# Substitutions in an antibody Fv against an XRE family regulator

The starting design is an antibody Fv modelled against an XRE family transcriptional regulator from Conexibacter. All structures and binding effects described here are predicted by computation, not measured at the bench.

Starting design: VH: QVQLVESGGGSVQPGRSLRLSCEASGFTFGYQYDHWVRQPPGKGLEWVSSIISYNGKTAYADSVKGRFTISRDNARNSLYLQMNSLRLEDTAFYYCAKEILDVRKPGGHKYYWGQGTLVTVSS VL: QSVLTQPPSASGTPGQRVTISCSGSSSNIGSFAVYWYQQLPGTAPKLLIYRNDKRSSGVPDRFSGSRSGTSASLAISGLRSEDEADYYCAAQDLSIIYSIVFGTGTKVTVL

Target, possibly a single domain of the protein: MGTRTLDRRRLDSPHRNPLLERFGLAARRLREERGLTRDAVGVASGLSPVYIGNIERGEVNPTLLTQTRLATGLGIPLDALVAAAFGDDERDR

Computed backbone of the complex, before any changes:
């Protein structure tokens, strides 16, 4: 785990924020595992496919309402999306 | 492994009703997206209906809307299809299919089909 | 209500490569991943390919899938007599949320 000064600047930047990257990767994984394109999620969520891509790459900080729309577009409740991103390791299960 | 077993098929006259059941054996963890799919003998596959486990939302093919009702018993993890006002064209093998999404791990989206149950509608 | 279009039949001799096309629209194949099912005579359909190009457990690597635009293709290389079956493509469709649209089916005959 890189904890140098550059790494701390990464944590303060949306472009390199590890929380946004974890959330985005989980959203992308769930979308792809369900066989959904970004266009399909966009229709169901009311979010643009470009914006969904930005979320998936960790390039934007989605609001709670945006996260809820994204979960609806993925066909899952918001708590499931959060759990996929930040959920348990072996200690919790 | 999850195994799906359909039951409740049989022969009935037009206008009558049947209720199909689909029971899952094995451990099922996750969000379920369940489907009924039918296949008239000698013909292709046709989607009938779907239901989402966590919110109960349903969808139906136009050919069955208003006559068929899909439902789940979440406590028993059972899937049902109530088929009312049956018609000759409803004669088919009926399959249940389950998509199960375990959000906790990569590769947690699995697909299962049953072996089917025959519904025959004839005079 | 939508249907994905497949050729009604395809044939080859043992060892040949056979391809099966699946044509849809922007509302189905253009927006959703494609799945392929194999149905051996007298049996239930079996998932062969999921998410365009991924083989289900136990499916030999001579089966491959692809998707481009609003079309998809299943290829069977090294054709064997046990591959004689009906093949169906499938995808979701935006016109009815949570629906599945199946292809018209292709009967593969091994000569």
């Amino acid at each position: 785990m890189g904890t140098r000064t550059l790494d701390r600047r990464r944590l303060d930047s949306p472009h390199r924020n590890p929380l946004l990257e974890r959330f985005g990767l989980a959203a992308r994984r769930l979308r792809e595992e369900r066989g959904l394109t970004r266009d399909a999620v966009g229709v169901a969520s009311g979010l643009s496919p470009v914006y969904i891509g930005n979320i998936e790459r960790g390039e934007v900080n989605p609001t709670l309402l945006t996260q809820t729309r994204l979960a609806t577009g993925l066909g899952i409740p918001l708590d499931a999306l959060v759990a996929a991103a930040f959920g348990d390791d072996e200690r919790d299960r | 492994q999850v195994q799906l077993v359909e039951s409740g098929g049989g022969s009935v006259q037009p206008g009558r009703s049947l209720r199909l059941s689909c029971e899952a054996s094995g451990f099922t963890f996750g969000y379920q997206y369940d489907h009924w799919v039918r296949q008239p003998p000698g013909k292709g596959l046709e989607w009938v209906s779907s239901i989402i486990s966590y919110n109960g939302k349903t969808a139906y093919a136009d050919s069955v809307k208003g006559r068929f009702t899909i439902s789940r018993d979440n406590a028993r993890n059972s899937l049902y299809l109530q088929m009312n006002s049956l018609r000759l064209e409803d004669t088919a093998f009926y399959y249940c299919a389950k998509e199960i999404l375990d959000v906790r791990k990569p590769g947690g989206h699995k697909y299962y089909w049953g072996q089917g149950t025959l519904v025959t509608v004839s005079s | 209500q939508s249907v994905l279009t497949q050729p009604p039949s395809a044939s080859g001799t043992p060892g040949q490569r056979v391809t099966i096309s699946c044509s849809g629209s922007s509302s189905n194949i253009g927006s959703f991943a494609v799945y392929w099912y194999q149905q051996l005579p007298g049996t239930a359909p079996k998932l062969l390919i999921y998410r365009n190009d991924k083989r289900s457990s136990g499916v030999p690597d001579r089966f491959s899938g692809s998707r481009s635009g609003t079309s998809a293709s299943l290829a069977i290389s090294g054709l064997r007599s046990e591959d004689e079956a009906d093949y169906y493509c499938a995808a979701q469709d935006l016109s009815i949320i949570y629906s599945i649209v199946f292809g018209t089916g292709t009967k593969v005959t091994v000569l």

Numbering runs sequentially along each chain. Binder residues are labelled heavy or light.

Heavy Tyr31, Tyr33 and Tyr54 surround the target's Gly75–Pro77 loop. Heavy CDR3 lies along the target helix spanning Arg29–Arg34. Light Ser31 and Ala33 pair with the backbone of target Thr37 and Gly35, while light Phe32 and Leu94 meet target Ala40.

Each variant is compared with the parent sequence, the best design so far.

## Heavy Y54N, heavy P106D and light Y35F

What happens when these three positions change together?

Result: Predicted binding is essentially unchanged, and the parent stays. Heavy Asp106 and Glu99 gain salt bridges to target Arg29 and Arg34, respectively. Heavy Asn54 loses the tyrosine's contact with target Gly75 and its hydrogen bond to the Ile76 backbone. Light position 35, already marginal, disengages. Gains and losses may cancel.

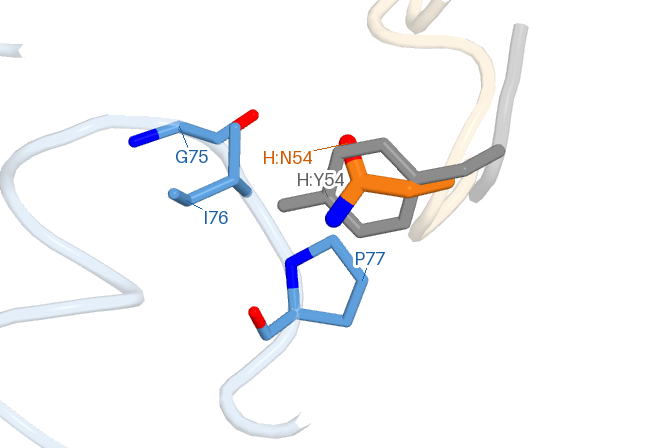
Heavy Y54N near target Gly75, Ile76 and Pro77, with the old side chain gray, the new one orange and target residues blue. Throughout, dashed lines are the polar contacts of just the one model drawn; the text follows the consensus of the predictions, so the two can differ.

## Heavy L101P

How does proline fare at this CDR3 position?

Result: Predicted affinity decreases, so the parent is kept. Heavy Leu101 rests against target Arg34, but the variant cannot be placed reliably. Proline shortens the side chain and restricts the backbone, either of which could unsettle the loop.

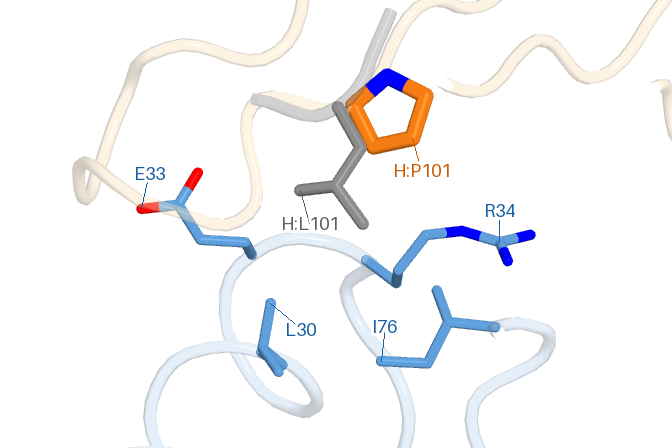
Heavy L101P with target Leu30, Glu33, Arg34 and Ile76.

## Light S31D

What does a negative charge do in light CDR1?

Result: The variant performs about as well as the parent in silico and is not adopted. Light Asp31 preserves the backbone pairing with target Thr37 and adds packing and a hydrogen bond there. Repulsion from nearby target Asp39 may offset that gain.

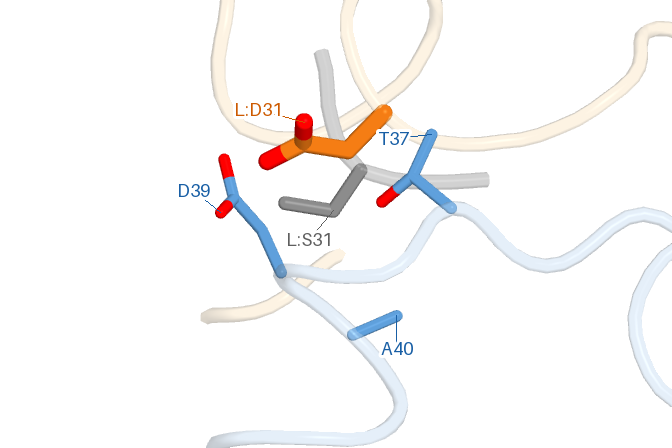
Light S31D with target Thr37, Asp39 and Ala40.

## Heavy R104Y

What follows from exchanging this CDR3 arginine for a ring?

Result: Predicted binding is improved, and this variant becomes the parent. Heavy Arg104 only grazes target Arg93, whereas tyrosine lies against Ala83 and Gly87–Asp89. Target Arg91 also meets heavy Phe29 and forms a salt bridge with heavy Asp102, though it approaches the like-charged heavy Lys105. Engaging the target's tail may explain the gain.

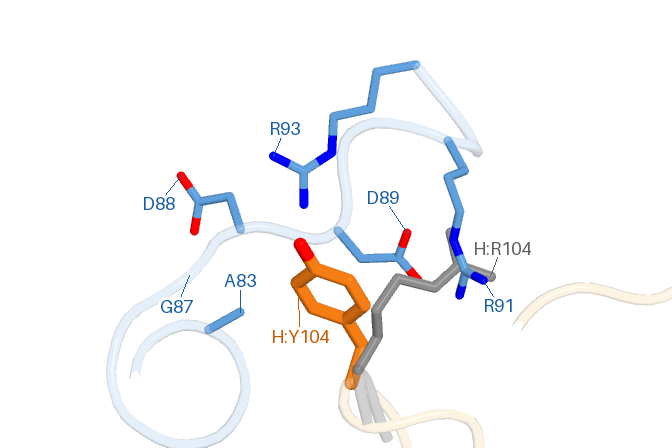
Heavy R104Y with target Ala83, Gly87, Asp88, Asp89, Arg91 and Arg93.

## Heavy Y33D

How does an acid compare with tyrosine beside target Arg34?

Result: The modelled interface deteriorates, and the parent stands. Heavy Asp33 and Glu99 both form salt bridges with target Arg34, but the ring's packing and its hydrogen bond to the target Gly75 backbone are gone. Charge pairing apparently cannot replace a side chain that reaches both helix and loop.

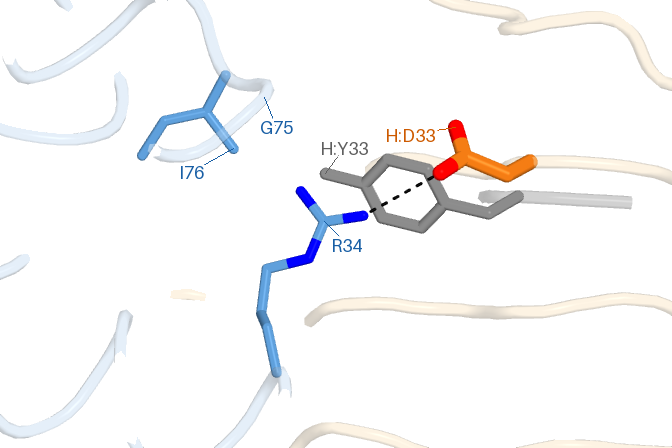
Heavy Y33D with target Arg34, Gly75 and Ile76.

## Heavy L101I, heavy Y104K and light L94V

What is the effect of two aliphatic swaps plus a lysine?

Result: Predicted affinity decreases sharply, and none is kept. In the parent, heavy Leu101 meets target Leu30, heavy Tyr104 the tail, and light Leu94 target Val43. The variant has no dependable binding position. Branching closer to the backbone may spoil the leucines' fit, but no single cause is isolated.

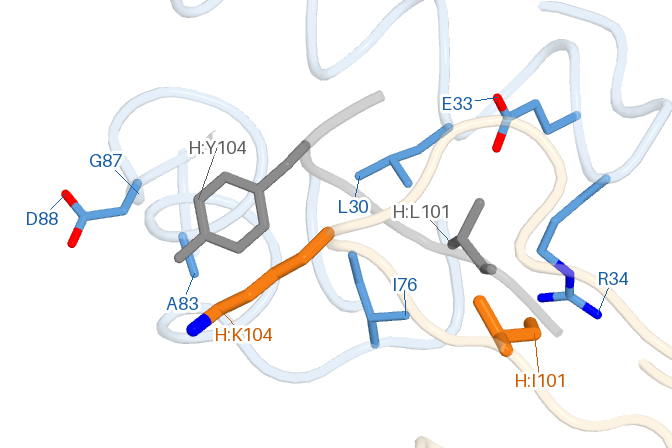
Heavy Y104K and L101I with target Leu30, Glu33, Arg34, Ile76, Ala83, Gly87 and Asp88.

## Heavy Y31S and heavy V103A

What happens when both side chains shrink?

Result: The variant underperforms badly in silico and is dropped. In the parent, heavy Tyr31 covers target Pro77 and Ala80, while heavy Val103 touches Ala84 and bonds to Arg29 through its backbone. The variant's placement is uncertain. Lost nonpolar surface is a plausible cause, at either position or both.

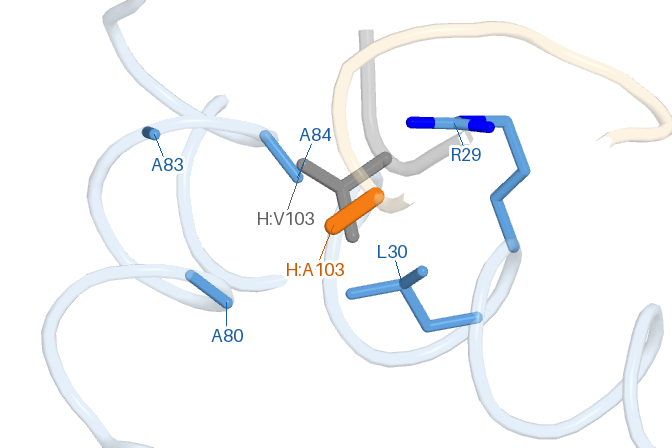
Heavy V103A with target Arg29, Leu30, Ala80, Ala83 and Ala84.

## Heavy Y54F and heavy H109I

How does the design respond to less polar side chains here?

Result: The modelled interface improves greatly, giving a new parent. Heavy Phe54 covers target Gly75–Pro77 as tyrosine did. Heavy Ile109 gives up histidine's hydrogen bond to the target Glu33 backbone but stays against Glu33 and Arg34. Heavy Tyr31 now reaches target Ile76, and heavy Tyr33 adds packing against Gly75 and a hydrogen bond to the Leu74 backbone. Closer seating and easier burial may contribute, though neither substitution is tested alone.

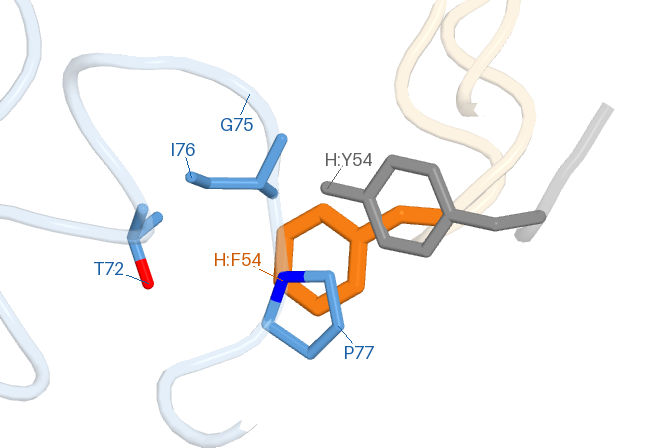
Heavy Y54F with target Thr72, Gly75, Ile76 and Pro77.

## Light Y98W

What does a larger ring do in light CDR3?

Result: Predicted affinity holds roughly level, so the parent remains. Light Tyr98 has no consistent partner, while tryptophan reaches target Gly73 and Gly75. Light Arg51 meanwhile loses a hydrogen bond to the target Glu33 backbone, perhaps cancelling the benefit.

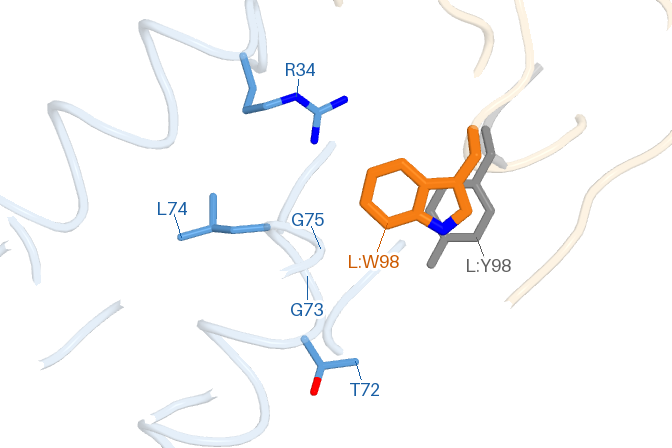
Light Y98W with target Arg34 and Thr72–Gly75.

## Heavy Y33W, heavy V103P and heavy Y104K

How do these CDR1 and CDR3 substitutions combine?

Result: Predicted binding is reduced, and the parent is retained. Heavy Trp33 reaches target Ile76 but lacks tyrosine's hydrogen bonds to the Leu74 and Gly75 backbone. Heavy Pro103 keeps the backbone bond to target Arg29 yet loses Leu30, and heavy Lys104 retains only target Ala83. Heavy Ile52 and light Arg51 also lose contacts. Any of these losses could contribute.

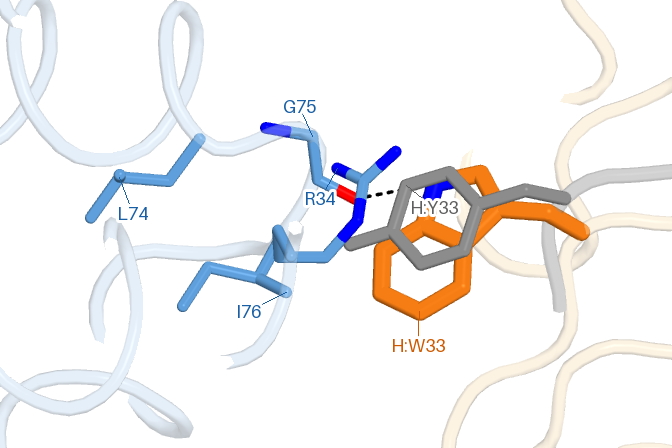
Heavy Y33W with target Arg34, Leu74, Gly75 and Ile76.

## Heavy I52T and light Q92G

What comes of trimming a side chain in each chain?

Result: The variant outperforms the parent in silico and replaces it. Heavy Ile52 touches target Gly75 and light Gln92 brushes Arg34 and Leu36, but neither replacement makes lasting contact. Heavy Leu101 regains target Arg34, while heavy Tyr33, heavy Tyr104 and light Arg51 lose their links to Leu74, Gly87 and Glu33, respectively. The contacts do not explain the gain.

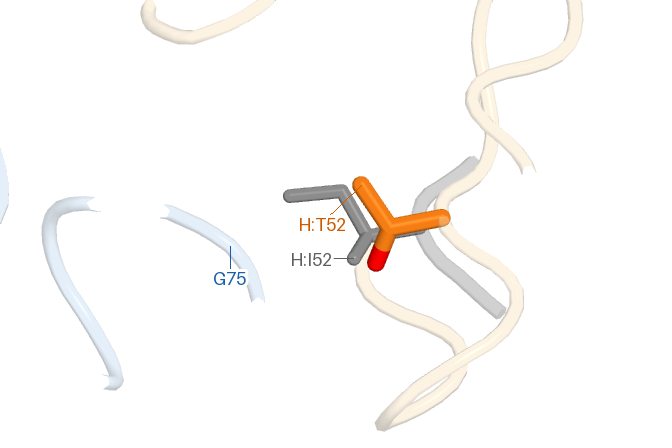
Heavy I52T with target Gly75.

## Heavy Y33E, heavy V103S and heavy P106L

What do two polar residues and a leucine do at these sites?

Result: Predicted binding is severely reduced, and the parent stays. No reliable complex emerges. The variant removes heavy Tyr33 from target Arg34 and Gly75, heavy Val103 from Leu30, Ile76 and Ala80, and heavy Pro106 from Arg29. The outcome fits earlier setbacks involving heavy positions 33 and 103, without separating their effects.

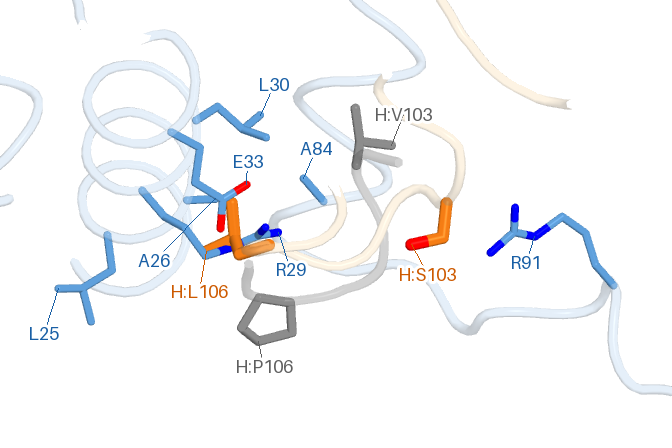
Heavy V103S and P106L, laid onto the parent's pose, with target residues including Arg29, Leu30, Glu33 and Ala84.

## Light S31Y

How does an aromatic side chain fare beside target Thr37?

Result: The modelled interface deteriorates markedly, so serine stays. Light Tyr31 touches target Asp39 and Ala40 and keeps a hydrogen bond to Thr37, but the backbone-to-backbone pairing breaks. Heavy Tyr104 regains target Gly87, while heavy Tyr31, Leu101 and Val103 lose Ile76, Arg34 and Leu30, respectively. Since aspartate is tolerated here, the ring's bulk probably shifts the Fv.

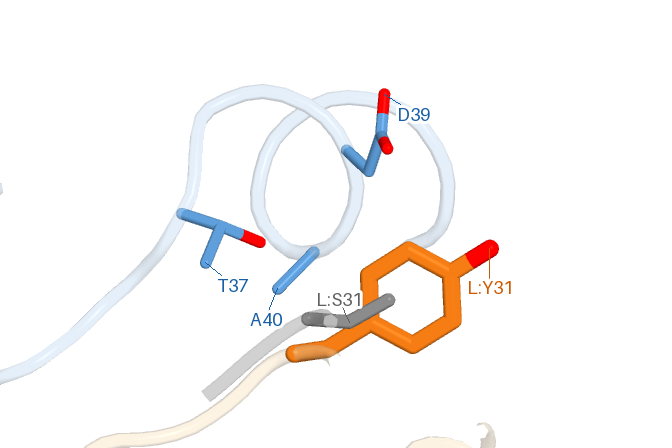
Light S31Y with target Thr37, Asp39 and Ala40.

## Heavy Y104R

What happens if the original arginine returns?

Result: Predicted binding is about unchanged, and the parent keeps tyrosine. Arginine gives up the contacts with target Ala83, Asp88 and Asp89 and finds no stable substitute. The ring's earlier advantage seems to depend on context, perhaps fading as the rest of the interface changes.

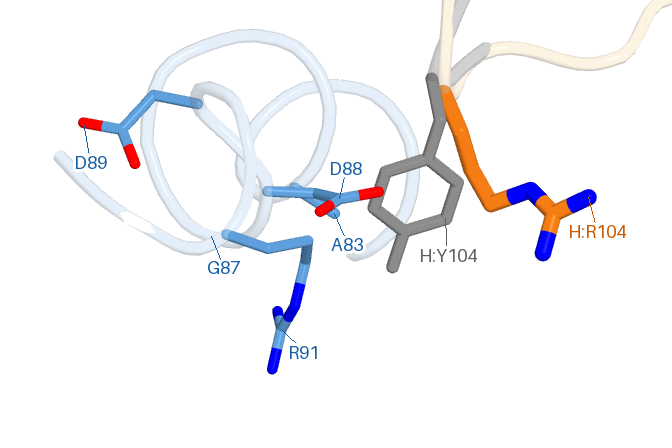
Heavy Y104R with target Ala83, Gly87, Asp88, Asp89 and Arg91.

## Heavy Y104K, light G30T and light Y98W

How do two previously tried substitutions behave alongside a new threonine?

Result: Predicted affinity increases, and all three pass into the parent. Light Trp98 settles against target Leu36, Ala44 and Gly73, whereas tyrosine only skims Thr72. Heavy Lys104 trades the ring's packing for a faint contact with target Arg91, and light Thr30, like glycine, just grazes target Thr37.

Tryptophan's nonpolar contacts are a plausible source of the gain, possibly using room left by light Q92G. However, Y98W alone was neutral in an earlier parent, so credit belongs to the combination.

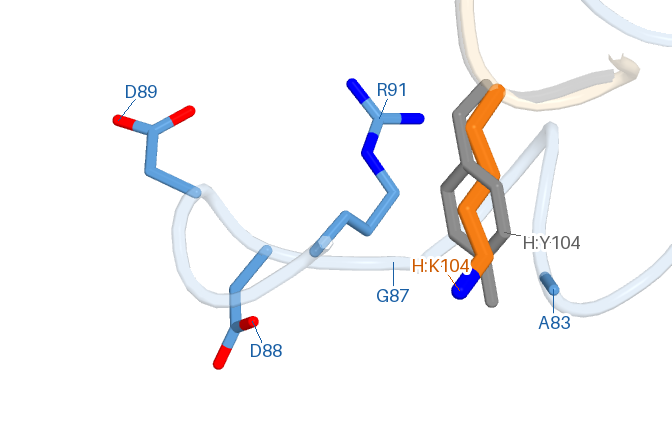
Heavy Y104K with target Ala83, Gly87, Asp88, Asp89 and Arg91.

## Heavy K104R and heavy K105R

Does the kind of positive side chain matter here?

Result: The modelled interface is neither clearly better nor worse, and the lysines remain. Heavy position 104 shifts its glancing contact from target Arg91 to Asp88. Heavy position 105 still bonds to target Arg29 through its backbone, which likely explains its tolerance.

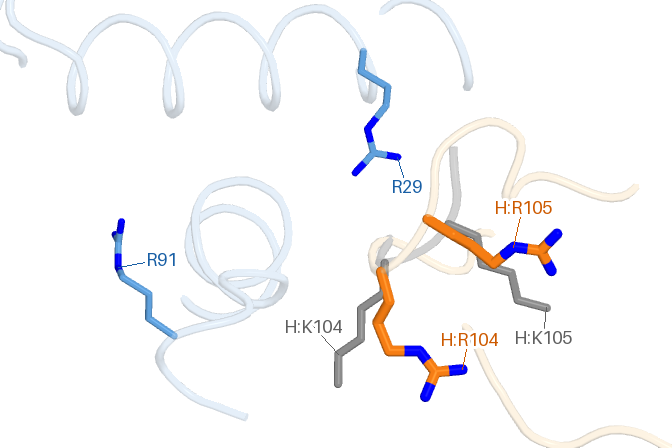
Heavy K104R and K105R with target Arg29 and Arg91.

## The final design

The best design carries heavy I52T, Y54F, R104K and H109I with light G30T, Q92G and Y98W. It far outperforms the start in silico, and its interface is predicted with confidence.

Final design: VH: QVQLVESGGGSVQPGRSLRLSCEASGFTFGYQYDHWVRQPPGKGLEWVSSITSFNGKTAYADSVKGRFTISRDNARNSLYLQMNSLRLEDTAFYYCAKEILDVKKPGGIKYYWGQGTLVTVSS VL: QSVLTQPPSASGTPGQRVTISCSGSSSNITSFAVYWYQQLPGTAPKLLIYRNDKRSSGVPDRFSGSRSGTSASLAISGLRSEDEADYYCAAGDLSIIWSIVFGTGTKVTVL

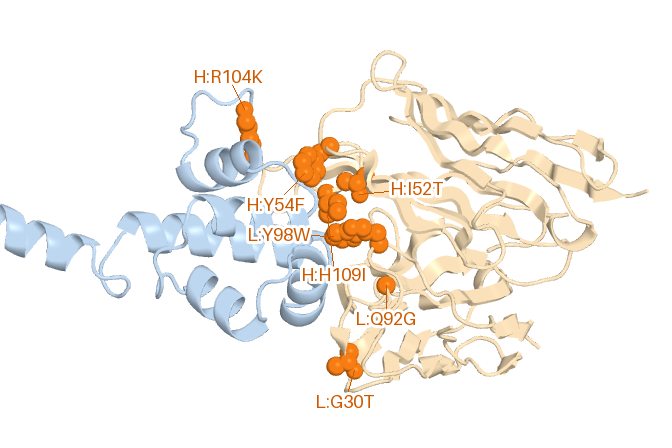
The whole final complex, with the target pale blue, the binder pale orange and side chains that differ from the start as orange spheres.

## What this target wants

The predictions favor aromatic cover for the target's Gly75–Pro77 loop: tyrosine at heavy 31, phenylalanine at heavy 54, and at heavy 33 a tyrosine that touches Arg34 while bonding to the Gly75 backbone.

Along the target's Arg29–Arg34 helix, they favor aliphatic heavy Leu101, Val103 and Ile109, with CDR3 backbone hydrogen bonds to Arg29 and Glu33. Heavy Glu99 supplies a salt bridge to Arg34. Heavy 104 is permissive in later parents.

In the light chain, they favor a small residue at 31, preserving the backbone pairing of Ser31 and Ala33 with target Thr37 and Gly35. Hydrophobic light Phe32, Leu94, Ile97 and Trp98 cover the patch formed by target Leu36, Ala40, Val43 and Ala44.

The clearest changes to avoid are aspartate at heavy 33, proline at heavy 101 and a bulky ring at light 31, each unfavorable alone in the models. Shrinking heavy Tyr31 or light Leu94, or replacing heavy Val103, also looks risky, though that evidence comes only from combinations.